# Designing a nanobody against Muscle-specific 20

The target was Muscle-specific 20 from Malacalcyonacea, possibly a single domain of the protein.

Target sequence: MAVENAEWEQTAREWIETVGGFKLGSDSLQHELKNGIALCNFINALQPGSVQKVSKLPGPFNQMENIKAFLDAVEKYGLAKEDTFVTVDLFEGRNMKQVIRTIYAIGRKAQEKNAPYPPLGPRESKENRRDFTKEQLEAGKHVVAMRF

Starting nanobody, numbered sequentially like the target: QVQLVESGGGLVQAGGSLRLSCAASGRTSSIKVVGWFRQAPGKEREFVAAIDLPSDSTYYADSVKGRFTISRDNAKNTVYLQMNSLKPEDTAVYYCAAKISYLGPLTDPKRYDYWGQGTQVTVSS

Here is the predicted structure of the unmutated complex.
Amino acid sequence: MAVENAEWEQTAREWIETVGGFKLGSDSLQHELKNGIALCNFINALQPGSVQKVSKLPGPFNQMENIKAFLDAVEKYGLAKEDTFVTVDLFEGRNMKQVIRTIYAIGRKAQEKNAPYPPLGPRESKENRRDFTKEQLEAGKHVVAMRF
Amino acid sequence: QVQLVESGGGLVQAGGSLRLSCAASGRTSSIKVVGWFRQAPGKEREFVAAIDLPSDSTYYADSVKGRFTISRDNAKNTVYLQMNSLKPEDTAVYYCAAKISYLGPLTDPKRYDYWGQGTQVTVSS
């Protein structure tokens, strides 16, 4: 359970980095996403123009406005409200599970839209092998198997 | 260090088929994505197709979707591009490329770390 939750969070972190083309820092995912900037850049990479103004100012109001802009963009990207989070879930860390569920739901939507990024899923397999494992061959070419 | 070698190019008439191969050697376990790009005279290098090796997920440019198929041979560290229903506008030098990092889109050639020498594909009318 705890190990699976850590992998789940790490997978979401890595996918945000993959799509956004940047590296997040080494702090918790909540801390790294709290100001909303990485999330806005992430959704803008998936669909350019989704968030037109991203504030870099440090105050809570500006950061929560970034998160709200991200959530509005995610809805326009095609997520139902049940698959999204509310601002305090991220900003105050009240429900990081829902934040991560939202990232996974965005991943499924991006796959449906044929976005030019690898599917969301575990990237740190035990080792990347030259002869590719039988499991990779059998996983299906257009479906990410997610375990929750 | 990764080395990539393309083969299978040539001259073919419109409507014909070719299969390109990209053989990888060296530190191939570090490769996450293999992509095919092409460059026609006077044009920029453009994305054709990619395969994500861990998941076998495949991606195609709209201009080739339904005509080209990317695949791999697990035992031979080789990625293939099957090109069917070829058109004169498919004429180009085709390059395979390897992406070691997942950062950035699969369609951006600047995100690929290793490149083959290219193989010429010429489609005549």

Nothing was tested at the bench, so all structures and effects on binding are a model's predictions.

## CDR3 and the target helix

In trial 1, the binder mutation L103Y came out far behind the starting design, the initial baseline, in the prediction. This CDR3 leucine had packed against target E17, in a helix, and K23, in the following loop. With tyrosine, no reliable binding pose emerged. A rigid ring may fit poorly where the smaller leucine lay.

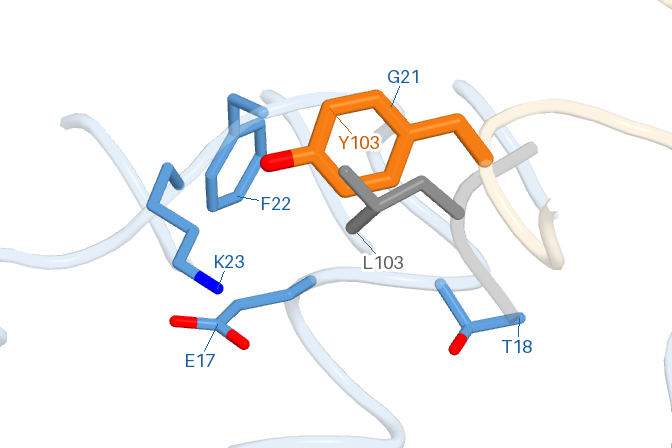
L103Y is shown near target E17 and K23, with the old side chain gray, the new one orange and target residues blue. Each close-up shows one of several predicted models, with close polar atoms joined by dashes; a bond that most other predictions lack is treated as absent in the text.

Trial 2, L103F, was expected to reduce affinity sharply, and the nanobody could not be placed with confidence. Phenylalanine lacks tyrosine's hydroxyl, so that polar group was probably not the main difficulty beside target E17 and K23. The starting leucine stayed.

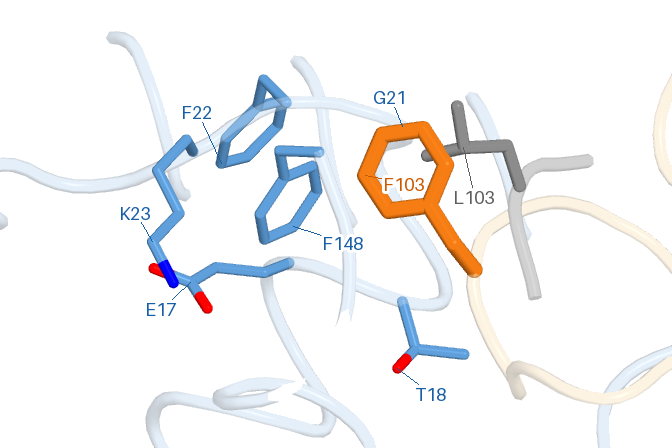
L103F is shown with target E17, T18, G21, F22 and K23.

Trial 3 combined Y59F and G104P and scored far below the baseline. Binder Y59, in CDR2, had packed on target Y117 and hydrogen-bonded to its backbone, while G104 had made a backbone-to-backbone hydrogen bond with target T18. Phenylalanine removes a hydroxyl, and proline restricts the backbone and removes its amide hydrogen. Either could have cost the variant a dependable pose.

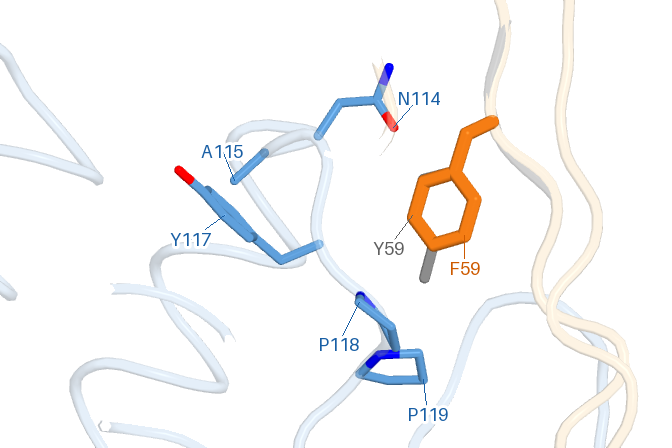
Y59F, laid onto the earlier design's pose, is shown near target N114, Y117 and P118.

With V34M and Y102N in trial 4, predicted binding was stronger, and the pair entered the baseline. Position 34, in CDR1, had no lasting target contact before or after. In CDR3, Y102 had packed on target T18, P118 and R123, whereas the small, polar N102 hydrogen-bonded to T18. The pose shifted, bringing binder Y59 against target P116 and taking L103 off target K23. The new bond may have contributed, but neither mutation was tried alone.

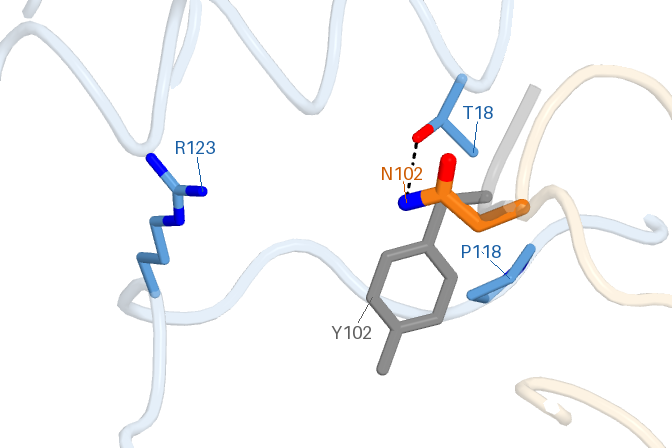
Y102N is shown with target T18, P118 and R123.

Trial 5, P54Q with L103I, was expected to hurt considerably. Binder P54, in CDR2, had only grazed target E124, while L103 rested on target E17 and G21. The variant had no trustworthy pose. Isoleucine branches closer to the backbone than leucine and may have fitted differently, although losing the proline could also have loosened CDR2.

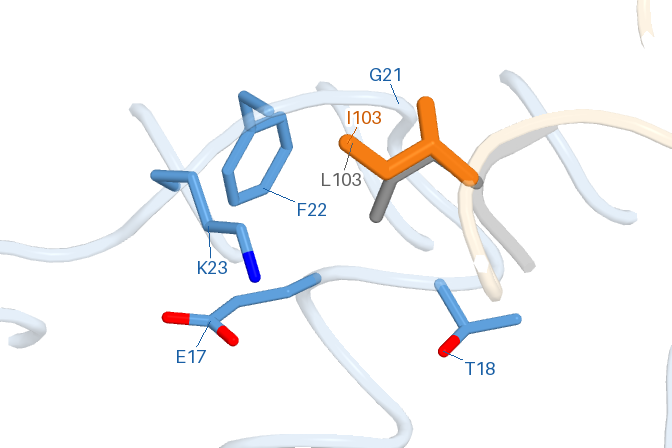
L103I is shown near target E17, T18 and G21.

In trial 6, S29G and G104N came out far behind in the prediction, with no convincing pose. Binder S29, in CDR1, had made no consistent target contact, which left the backbone bond between G104 and target T18 as the more obvious concern. Glycine permits close approaches and backbone angles that other residues find harder to adopt, though its role was not isolated here.

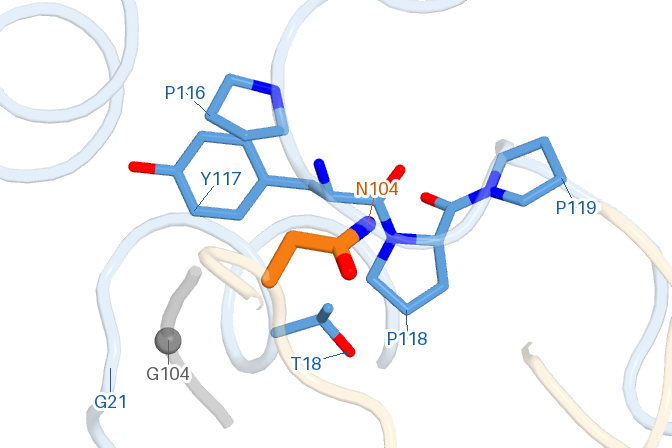
G104N, laid onto the earlier design's pose, is shown near target T18, G21 and Y117.

## The target's proline-rich loop

Trial 7 introduced D52W and L106I, which together were expected to enhance affinity and were carried forward. In CDR2, D52 had packed only on target P118, but W52 covered P116, Y117 and P118. In CDR3, I106 kept leucine's packing and backbone hydrogen bond with target P116 while giving up Y117 and P118. The pose shifted, and binder P105 also reached P116. Proline rings pack well against aromatic faces, so tryptophan plausibly suited this loop better than a charged aspartate, although the gain belonged to the pair.

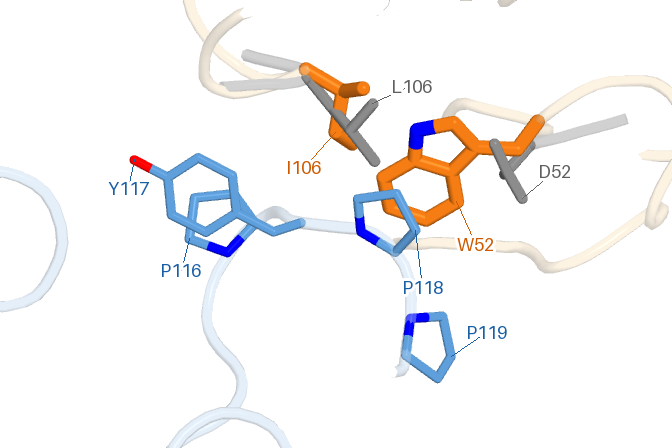
D52W and L106I are shown against target P116, Y117, P118 and P119.

S57W, in trial 8, scored above the baseline and replaced it. The CDR2 serine had scarcely reached target P119, whereas tryptophan lay against Y117, P118 and P119. As the pose adjusted, binder W52 lost target P116 and Y117, the backbone of N102 bonded to target T18, and L103 gained target F22. This single mutation suggested that the proline-rich loop rewarded a broad aromatic surface.

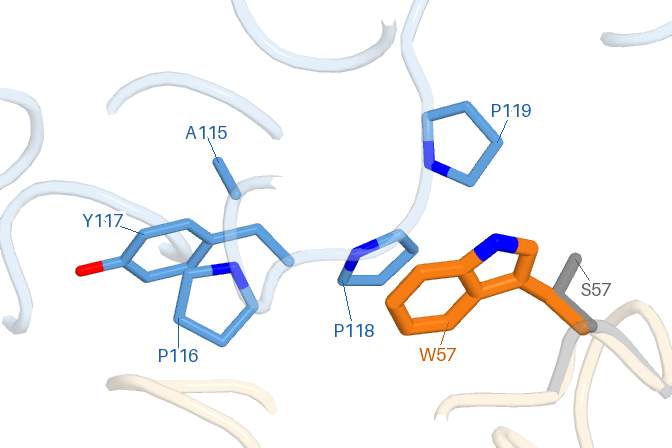
S57W is shown near target Y117, P118 and P119, with the old binder laid onto the new pose.

## Contacts on the helix and both loops

Trial 9 paired N102K with T107F, and predicted binding was weaker. Binder K102 kept the backbone bond to target T18, and F107, in CDR3, packed on target P116 as threonine had. W52 gained target T18 and W57 gained P116, but P105 lost its packing on P116 and I106 lost its backbone bond there. The bulkier side chains may have nudged CDR3 out of position, at a cost the new packing did not repay.

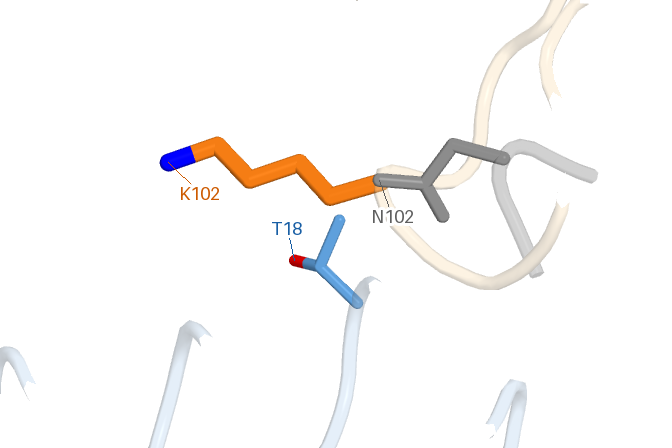
N102K is shown beside target T18.

In trial 10, L103Q was expected to hurt greatly. Binder L103 had by then been packing on target E17, G21, F22 and K23. Glutamine retained G21 and F22 and added a hydrogen bond to the F22 backbone, but lost E17 and K23. Since the aromatic replacements had also fared badly, the site appeared to need leucine's particular shape as well as its nonpolar surface.

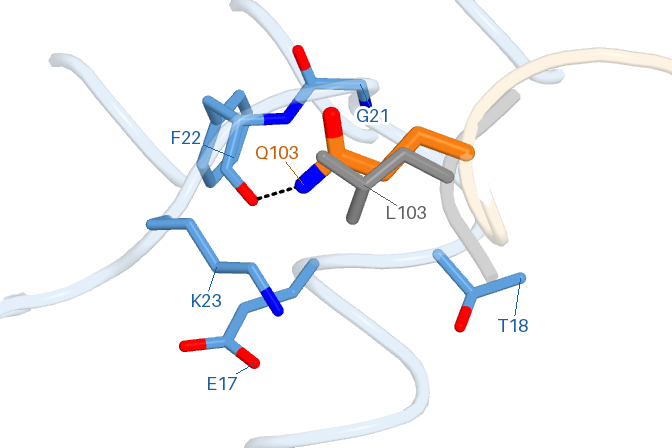
L103Q is shown with target E17, G21, F22 and K23.

W52D and W57N, the mutations of trial 11, scored far below the baseline. The nanobody adopted a different pose, in which D52 still met target P118, but N57 touched only P119 and left Y117 and P118. Exchanging both tryptophans for small polar residues probably removed much of CDR2's cover over the target loop.

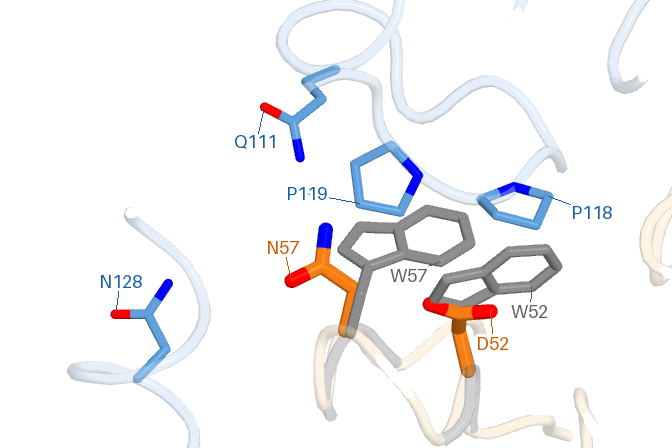
W57N and W52D are shown near target P118 and P119, with the old binder laid onto the new pose.

Trial 12, I106W with T107I, was expected to reduce affinity substantially. Binder W106 packed on target P118 but lost both the packing and the backbone bond with P116, which I107 only brushed. P105 also left P116, Y59 left target A115, and N102 lost its backbone bond to target T18. Extra bulk here seemed to disturb CDR3 at both the loop and the helix.

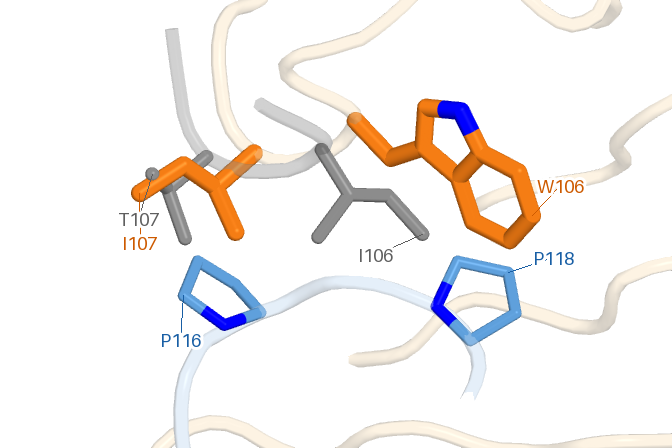
I106W and T107I are shown with target P116 and P118.

## CDR1, CDR2 and the middle of CDR3

I31V, in trial 13, came out about level in the prediction, and the baseline was kept. Neither residue at this CDR1 position made a steady contact with the target, consistent with one methylene group mattering little there.

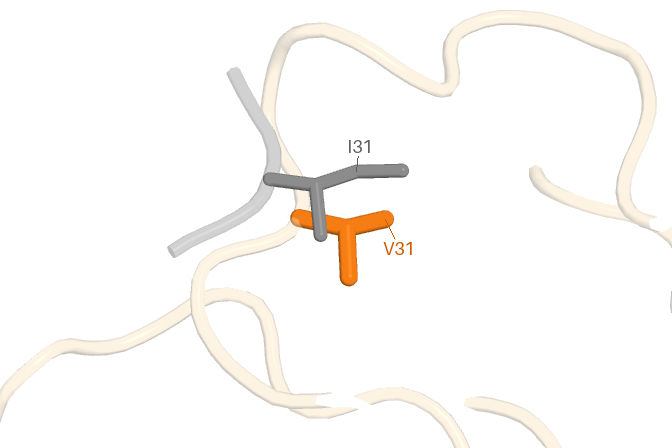
I31V is shown with no target residue close enough to be drawn.

For W57M and L103N in trial 14, predicted binding was much weaker, and no pose could be trusted. The mutations removed the binder's ring from target Y117 to P119 and put a short polar group where leucine had spanned target E17 and G21 to K23. Both contact patches were altered, so their shares of the loss were unknown.

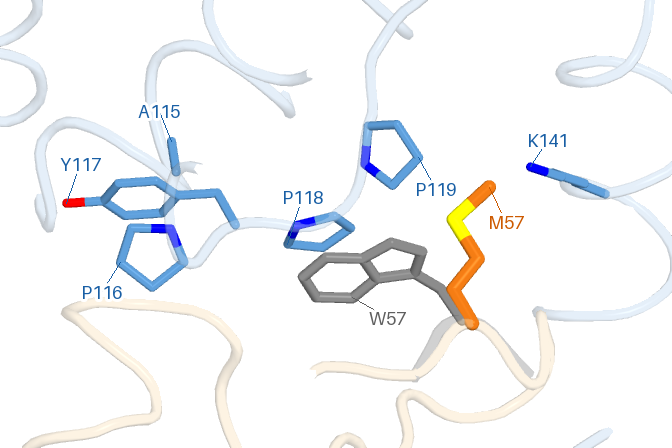
W57M, laid onto the earlier design's pose, is shown near target Y117, P118 and P119.

Trial 15 brought Y59F together with G104N and fell far behind in the prediction, without a reliable pose. In this baseline, binder Y59 packed on target N114, A115 and P116 and hydrogen-bonded to the N114 backbone. Phenylalanine could offer a ring but no side-chain hydrogen bond, while asparagine may have crowded the backbone contact between position 104 and target T18.

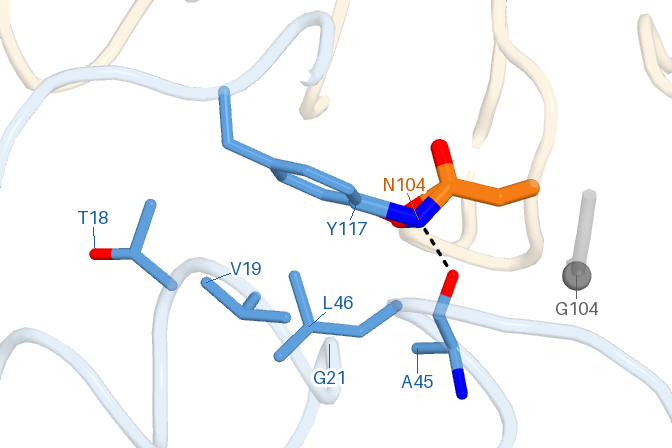
G104N is shown near target T18, V19 and G21.

Y59H and G104P, in trial 16, also scored far below the baseline and left the pose uncertain. Histidine can form hydrogen bonds but is shorter than tyrosine, so it may not have reached target N114. Proline could have distorted the binder's backbone at target T18. Every variant lacking G104 had fared badly, but each carried a second mutation.

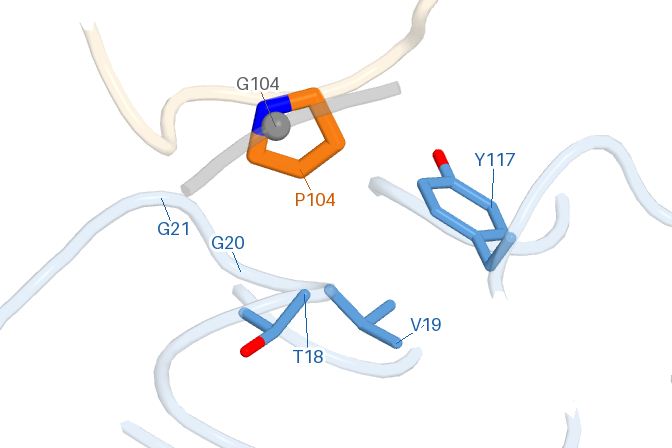
G104P is shown near target T18, V19, G20 and G21.

In trial 17, P105W was expected to hurt severely. Tryptophan kept this CDR3 proline's packing on target P116 and Y117, reached A45 and L46, and hydrogen-bonded to Y117 and the A45 backbone. However, the backbone bonds from binder N102 to target T18 and from I106 to target P116 both disappeared. The compact, rigid proline had probably held CDR3 in a shape that allowed them.

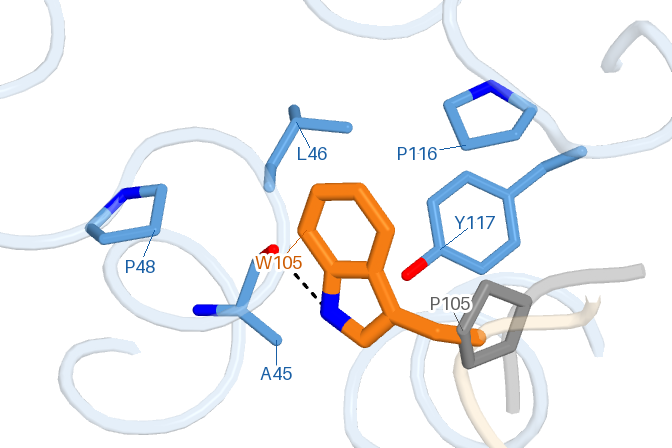
P105W is shown with target A45, L46, P116 and Y117.

## What the target wants from a binder

The best design was the baseline from trial 8, carrying V34M, D52W, S57W, Y102N and L106I. Its predicted binding was far stronger than that of the starting nanobody, and its interface was modelled with confidence.

Final sequence: QVQLVESGGGLVQAGGSLRLSCAASGRTSSIKVMGWFRQAPGKEREFVAAIWLPSDWTYYADSVKGRFTISRDNAKNTVYLQMNSLKPEDTAVYYCAAKISNLGPITDPKRYDYWGQGTQVTVSS

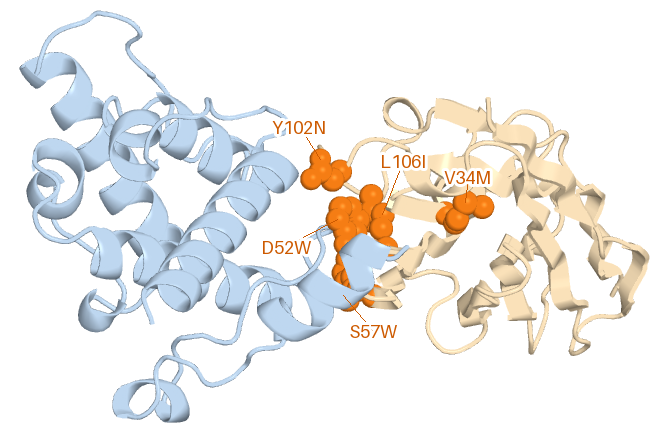
The final complex is shown with the target pale blue, the binder pale orange and side chains that differ from the start as orange spheres.

The predictions favored aromatic residues in CDR2, over the target's proline-rich loop. Binder W57, the only improvement isolated by a single mutation, covered target Y117 to P119. W52 rested on P118, and Y59 lay along N114 to P116 with a hydrogen bond to the N114 backbone.

In CDR3, they favored modest side chains and intact backbone hydrogen bonds, from binder N102 and G104 to target T18 and from I106 to target P116. Leucine was preferred at 103, against target E17 and G21 to K23, and proline at 105, against P116 and Y117, with T107 completing the packing on P116. Support for N102, G104, I106 and T107, as for W52 and Y59, came only from paired mutations.

The predictions argued against replacing L103 or G104, exchanging the CDR2 tryptophans for small polar residues, and placing large rings at 105 to 107. Added contacts did not pay when CDR3 lost its backbone bonds to the target.